# Fitting a minibinder to an IucA/IucC-like protein

The binder covers a surface of helices, strands and loops, where nonpolar patches lie among charged side chains and exposed backbone. That surface belongs to an aerobactin siderophore biosynthesis IucA/IucC-like C-terminal domain-containing protein from Tumebacillus. All structures and binding effects here come from computation, not experiment.

Target sequence: MTTISVCDLLEGPHLRHHIESIARRLGTDDLAAAASLFQKRYCGKLLSSVLNPLTRLRVGILAPAEALDIVLEDDLPAEVVLHAPQTRMVNLHDAQEEDRLRSEVFRALFDDNLGRLSMRIASEIGVSLRVLWGNIGNYGCWLYEDVLLQDPDLQDRARRDFEALMACPGMDKTPPLACSCQKVFVEDAEPPRWARVRQTCCLAYKFEGRTPCYTCPRLSMAQRAELLPKPIPAP

Starting binder, 71 residues: MSKEDAEKELQELLQAALKLVQDVFQEIQPYEDDSEYQSEIYKQLNEALKKQFDRIKEFIRAVRKEQEEDN

This is the structural model for those sequences.
Amino acid sequence: MTTISVCDLLEGPHLRHHIESIARRLGTDDLAAAASLFQKRYCGKLLSSVLNPLTRLRVGILAPAEALDIVLEDDLPAEVVLHAPQTRMVNLHDAQEEDRLRSEVFRALFDDNLGRLSMRIASEIGVSLRVLWGNIGNYGCWLYEDVLLQDPDLQDRARRDFEALMACPGMDKTPPLACSCQKVFVEDAEPPRWARVRQTCCLAYKFEGRTPCYTCPRLSMAQRAELLPKPIPAP
Amino acid sequence: MSKEDAEKELQELLQAALKLVQDVFQEIQPYEDDSEYQSEIYKQLNEALKKQFDRIKEFIRAVRKEQEEDN
Repeated sequence: MTTISVCDLLEGPHLRHHIESIARRLGTDDLAAAASLFQKRYCGKLLSSVLNPLTRLRVGILAPAEALDIVLEDDLPAEVVLHAPQTRMVNLHDAQEEDRLRSEVFRALFDDNLGRLSMRIASEIGVSLRVLWGNIGNYGCWLYEDVLLQDPDLQDRARRDFEALMACPGMDKTPPLACSCQKVFVEDAEPPRWARVRQTCCLAYKFEGRTPCYTCPRLSMAQRAELLPKPIPAP
Repeated sequence: MSKEDAEKELQELLQAALKLVQDVFQEIQPYEDDSEYQSEIYKQLNEALKKQFDRIKEFIRAVRKEQEEDN
């Protein structure tokens, strides 16, 4: 168990060596795949930590890279630790304050954190920024579509937050987050239904022994139907 | 409770919730091959997560009520 600061990862000389260590642990020479896995795990933990309080509580956590450490297990992110993060609470009845809250939270999260890390990884390792931005968008879509929008107490607020998230512009030449996923009808699923499929591969298929998730664009429709989670029957 | 004490308590509650959030979503994501198992585990973990956030909501309400009663 090792802890690193995100700023040291961004600014220091050790990022490539760290990604090489991950690749060696996973038995691969593919640094782009190792980098994608690292970034995917980091963004999932960060997004869930910031977006859940935003939507569930109207509490904005400002999470620039300077506020964060990563706890590593086997060289991969196991936990993101925010040290005394700046928080914002807003009047729940003021739409302009809600818009400002989202803007502050998203700027810190994307411009001052995920965007910086993703660009550093892309430039240092050579993995496509579209792959890394797609990892962010897929997780954001999952969190809202599969978790937050399913809570009837949150639906209106979650919809507004999700629409704003999807409207976030991509970094440099990447597309907006709205372009990271599509909906595909999976006729052979039980029941037949629409499923989210990523526009870009996360490169996880390059690791031996990993099961692809149902969002993987490389799956056949039959494979996707077998992997797609079955909904819980209504009472 | 002072504003400084309320902010410290909010930070502690948030840190506990954030740890739970990260644990919940890590446990959910790896179970892609057993959709019925994932649905039941997801439901149980999501209920625990919602309960933790409800505790934070009640704390915020209590702090706001106390501040309305100040001079």

The binder meets the target with two helices and the loop between them. Each trial alters the best design so far and is compared with it. A change is carried forward only if it improves predicted binding.

## The first helix and the connecting loop

Trial 1. Does Q22→N do anything to predicted binding?

Result: Yes, it strengthens it, and N22 is carried forward. In the binder's first helix, Q22 hydrogen-bonds to target S49 and the backbone of V80, and packs against K45, E79 and V80. Asparagine, one carbon shorter, keeps the hydrogen bonds and the E79 packing, while binder Q26 gains a hydrogen bond to target E73. A more compact amide seems to fit this polar site better.

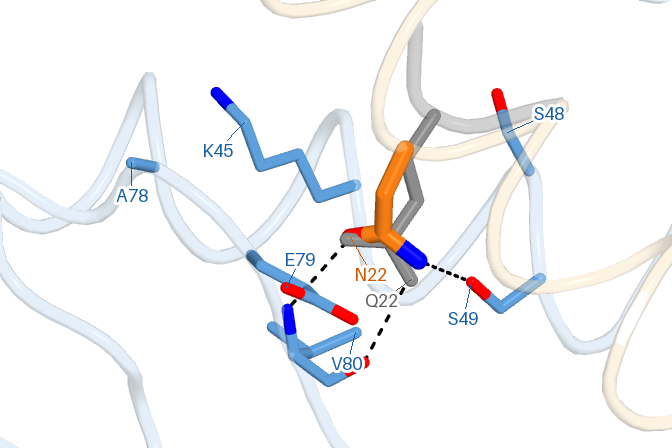
Q22→N near target K45, S49, E79 and V80, with the old side chain gray, the new one orange and target residues blue. In every panel, a dashed line is a polar contact in that particular model; only those that persist from model to model count as bonds in the text.

Trial 2. True or false: E32→D weakens predicted binding.

Result: True, and severely. In the binder's loop, E32 forms salt bridges with target K40 and R210. With aspartate, no reliable bound arrangement emerges. The charge is the same, so shorter reach may matter in this version of the binder, but there are no new contacts to test that idea against.

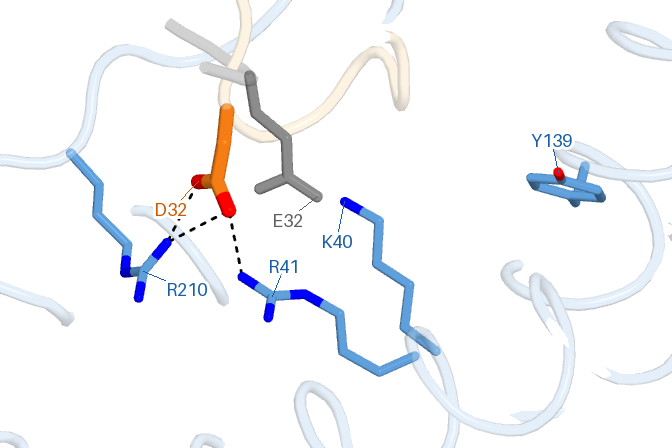
E32→D beside target K40, R41, Y139 and R210.

Trial 3. Does D34→G help, hurt or make no difference?

Result: It helps predicted binding, and G34 is kept. Binder D34 has no lasting contact with the target, and glycine only grazes target L227. Nearby, binder E32 gains packing against target Y139. The benefit is probably indirect: glycine removes a charge and allows backbone angles that may let the loop settle.

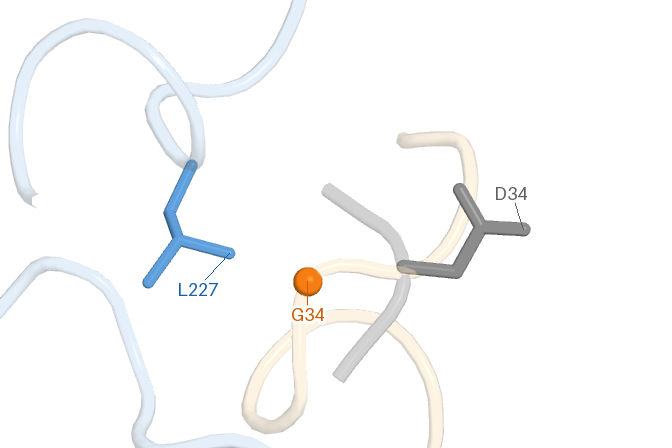
D34→G near target L227.

Trial 4. Would F25→M + Q26→K count as affinity maturation?

Result: Yes, predicted affinity rises, and both changes are kept. In the first helix, flexible methionine retains phenylalanine's packing against target G44, K45, Y139 and W142, and adds S48. Binder Q26 had packed against and hydrogen-bonded to target K45; lysine instead forms a salt bridge with E73. Binder Q29 also gains hydrogen bonds to target K45, Y139 and the K40 backbone. Since the changes arrive together, neither can claim the credit alone.

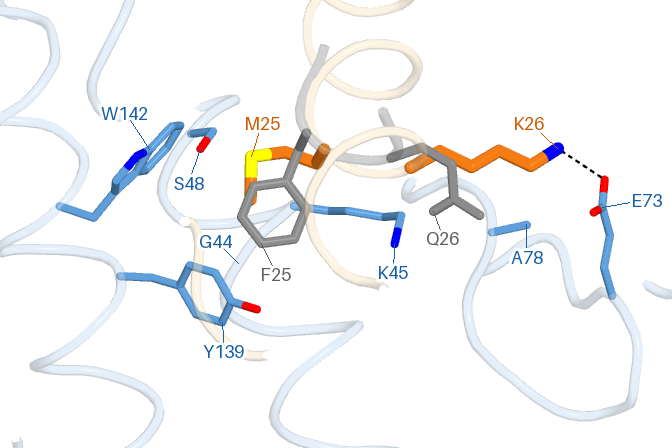
F25→M + Q26→K among target G44, K45, S48, E73, Y139 and W142.

## Along both helices

Trial 5. Does I60→V favour or disfavour binding?

Result: Neither, by prediction, so I60 stays. In the binder's second helix, isoleucine and valine both pack against target M89. This nonpolar contact apparently does not need isoleucine's extra carbon.

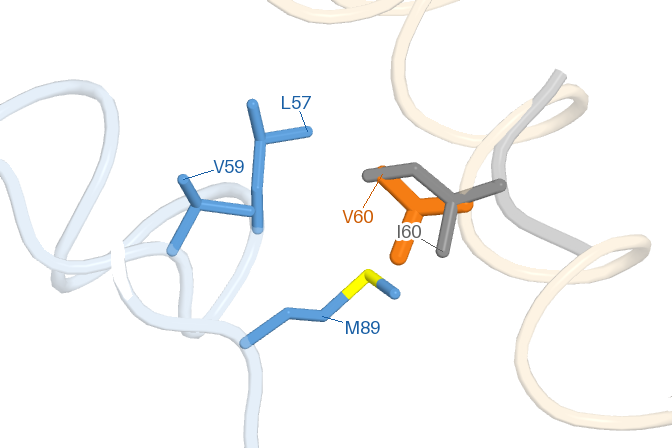
I60→V near target L57, V59 and M89.

Trial 6. Is Q15→R + E32→D expected to increase affinity?

Result: No, little difference is expected, and neither change is kept. Binder Q15, in the first helix, hydrogen-bonds to the backbone of target L82, whereas arginine finds no regular partner. In the loop, D32 keeps the salt bridge to target K40 and a hydrogen bond to Y139 but loses R210. Aspartate is therefore tolerated here, unlike in trial 2, perhaps because of the changes adopted since or the accompanying arginine.

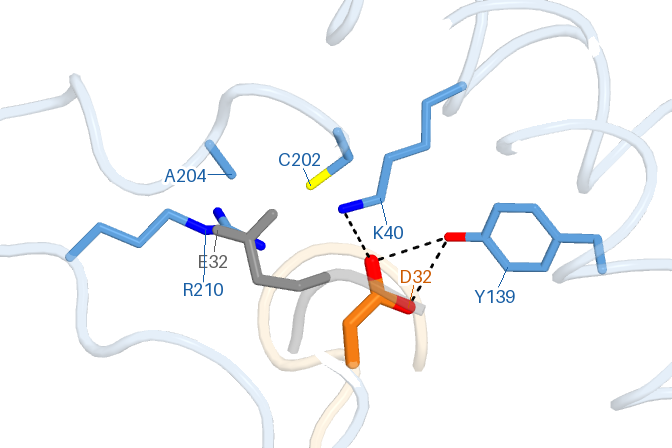
The E32→D part of the pair, with target K40, Y139 and R210.

Trial 7. Does L18→F have any effect on predicted binding?

Result: Not really, and L18 stays. From the binder's first helix, leucine packs against target S49, I61 and L82. Phenylalanine keeps these contacts and reaches P85 too. This largely nonpolar patch seems to have room for a ring without rewarding it.

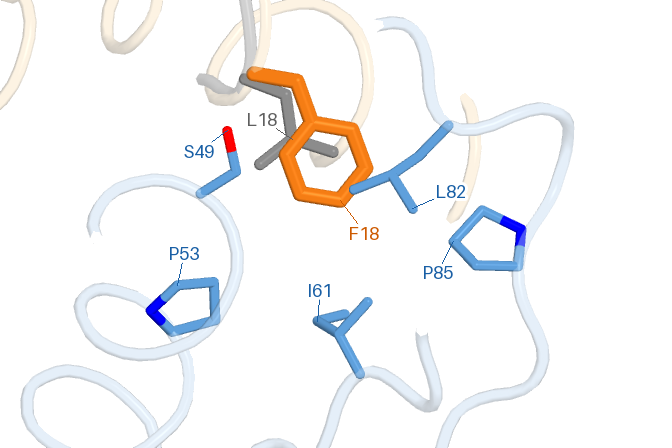
L18→F against target S49, I61, L82 and P85.

Trial 8. True or false: N22→T + F53→Y makes a weaker binder.

Result: True, it is predicted to be far weaker, with no dependable placement on the target. Threonine removes the amide of binder N22, which hydrogen-bonds to the target's V80 backbone. Tyrosine adds a hydroxyl to binder F53, which packs from the second helix against target N52, P53, R56 and L57. This trial alone cannot divide the blame.

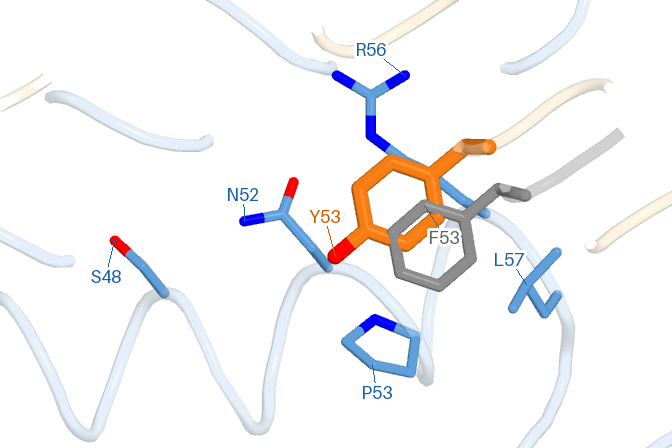
The F53→Y part of the pair, with target N52, P53, R56 and L57.

Trial 9. How does F53→Y rate alone: helpful, harmful or neutral?

Result: Harmful to predicted binding. Tyrosine packs against the same target residues, but binder L18 loses target I61 and binder Q29 loses its bond to the K40 backbone. The hydroxyl finds no hydrogen-bond partner on the target and may be costly to bury. The loss is milder than in trial 8, suggesting that N22→T added damage there.

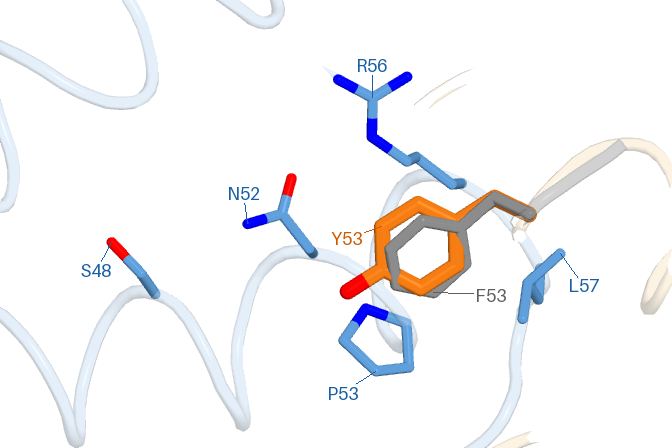
F53→Y against target N52, P53, R56 and L57.

Trial 10. Is L18→I an affinity-maturing change?

Result: No, predicted affinity stays flat, and leucine remains. Isoleucine, branched nearer the backbone, keeps target L82 but gives up S49 and I61, while binder L14 picks up target V59. Together with trial 7, this suggests that the patch accepts several hydrophobic shapes.

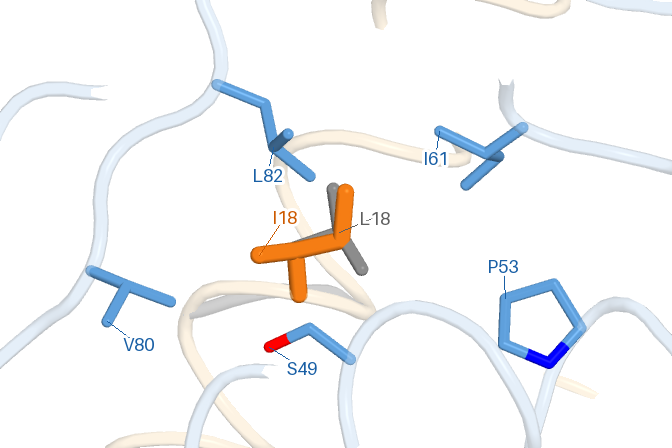
L18→I near target S49, I61 and L82.

## The charged patches and their neighbours

Trial 11. Is binding favoured or disfavoured by K26→V?

Result: Strongly disfavoured, according to the prediction. Valine cannot form lysine's salt bridge with target E73 and packs against K45 instead. The binder shifts, and its L18 leaves target I61 and L82. A short, nonpolar side chain appears poorly suited to this charged spot.

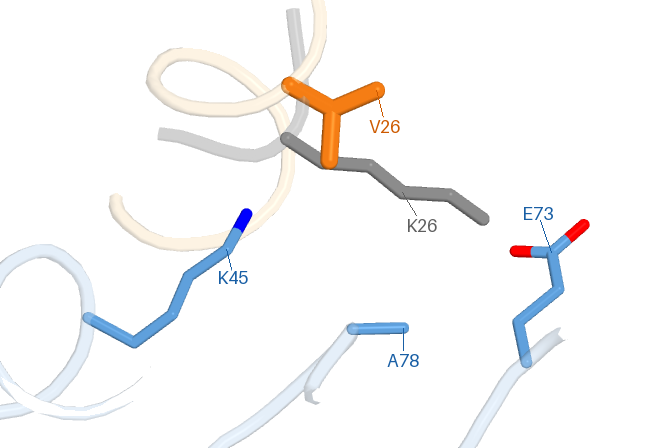
K26→V near target K45, E73 and A78.

Trial 12. Should we expect higher affinity from E32→D + Y37→K?

Result: No, it is expected to stay about level, so the pair is dropped. In the binder's loop, D32 keeps the salt bridges to target K40 and R210 and packs against C213, though the backbone bond to Y139 goes. Binder Y37 had rested on target P229, while lysine makes no consistent contact. Aspartate evidently can reach both basic residues, so length alone does not explain trial 2.

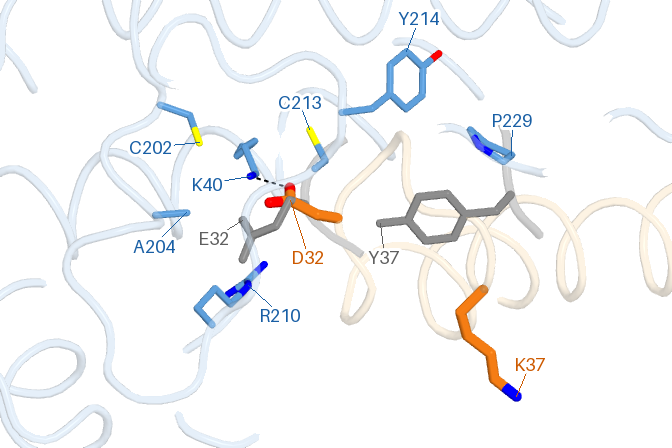
E32→D + Y37→K with target K40, R210, C213 and P229.

Trial 13. Does N22→H alter predicted binding at all?

Result: Yes, it weakens it. Histidine keeps the contact with target E79 and the bond to the V80 backbone, and adds packing against K45 and V80. Farther along the helix, however, binder Q11 and Q15 lose their bonds to the backbone of target P85 and L82. The bulkier ring may keep the helix from seating well, consistent with asparagine outperforming glutamine.

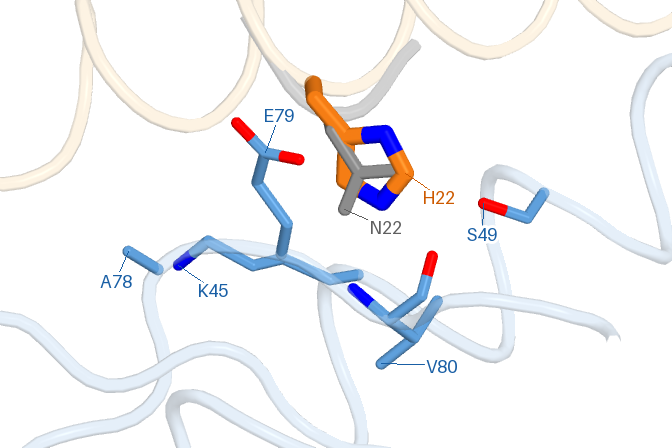
N22→H among target K45, E79 and V80.

Trial 14. True or false: S35→P lowers predicted affinity.

Result: False; it barely shifts, and S35 stays. In the binder's loop, serine packs against target Y214, whereas proline only brushes L227. The loop seems to tolerate both the lost contact and proline's stiffer backbone.

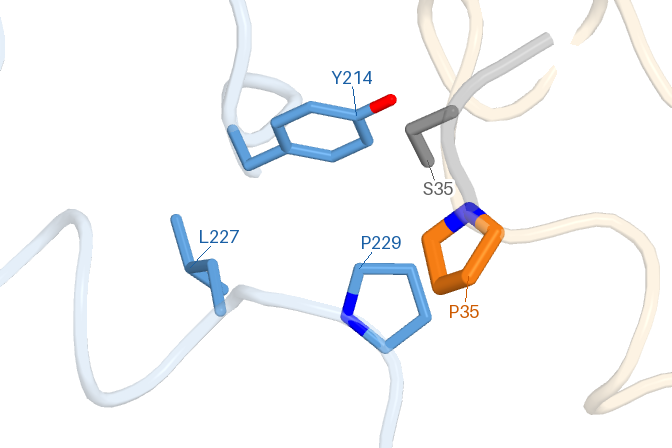
S35→P near target Y214, L227 and P229.

Trial 15. Is E32→R a help, a hindrance or neutral?

Result: A major hindrance to predicted binding, leaving no trustworthy bound arrangement. Binder E32 pairs with target K40 and R210, and its backbone hydrogen-bonds to Y139. Arginine would bring a bulky positive group up to those positive residues, so repulsion is a likely cause.

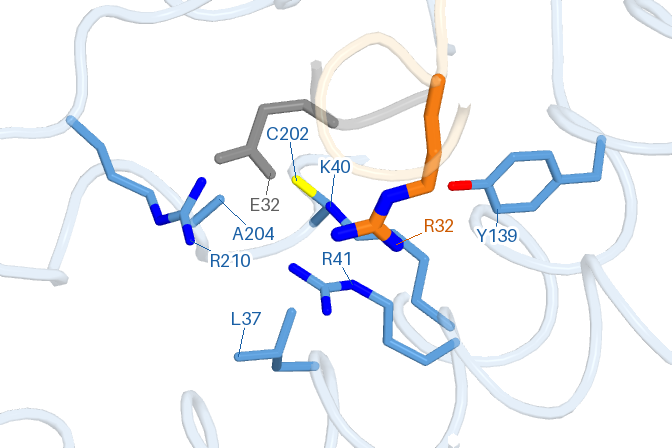
E32→R laid onto the earlier design's pose, with target K40, R41, Y139 and R210.

Trial 16. Does K26→Y mature affinity?

Result: No, it sharply erodes predicted affinity. The salt bridge to target E73 disappears, and tyrosine lies against R41 and K45. As with valine, the binder shifts and its L18 loses target I61 and L82. Bulk apparently cannot substitute for a flexible chain with a charged or polar tip.

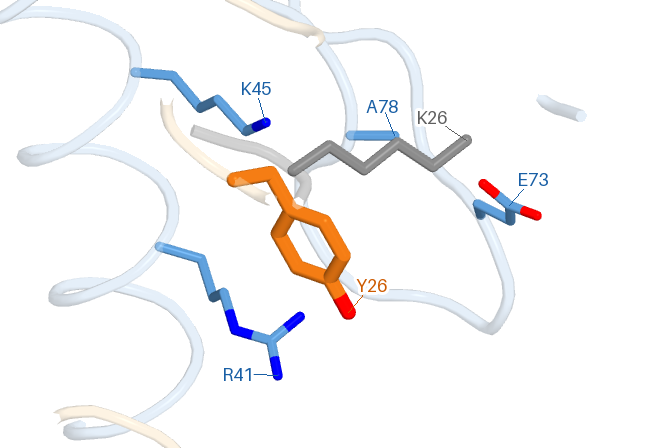
K26→Y near target R41, K45 and E73.

Trial 17. Does K26→R work for or against binding?

Result: Neither; predicted binding is about the same, and K26 stays. Arginine packs against target A78 without a steady salt bridge to E73. That particular bridge therefore seems dispensable, and a long, flexible, positive side chain may be enough.

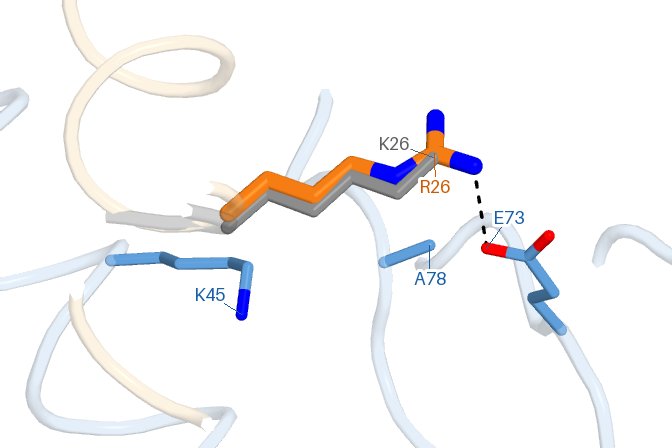
K26→R near target K45, E73 and A78.

## What this surface asks of a binder

The best design overall comes from trial 4. It carries Q22→N + F25→M + Q26→K + D34→G and is predicted to bind far better than the starting design, with a confidently modelled interface.

Final sequence: MSKEDAEKELQELLQAALKLVNDVMKEIQPYEDGSEYQSEIYKQLNEALKKQFDRIKEFIRAVRKEQEEDN

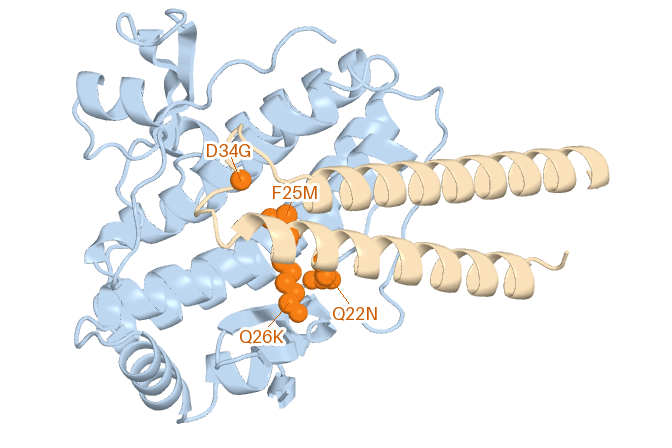
The whole final complex, with the target pale blue, the binder pale orange and side chains that differ from the start as orange spheres.

On the binder's first helix, the predictions favor a hydrophobic residue at 18 against target I61 and L82, and a compact amide at 22 facing the V80 backbone. They also favor M25, packed against target Y139 and W142, together with lysine or arginine at 26 near target E73. Binder Q11, Q15 and Q29 supply hydrogen bonds along this helix.

In the binder's loop, they favor glycine at 34 and an acid at 32 facing target K40 and R210. Glutamate is the safer choice, since aspartate's outcome depends on context. On the second helix, they favor phenylalanine at 53 against target P53 and L57, while isoleucine or valine at 60 serves for target M89.

The changes to avoid, by these predictions, are a positive charge at binder position 32, valine or tyrosine at 26, tyrosine at 53, and histidine or probably threonine at 22.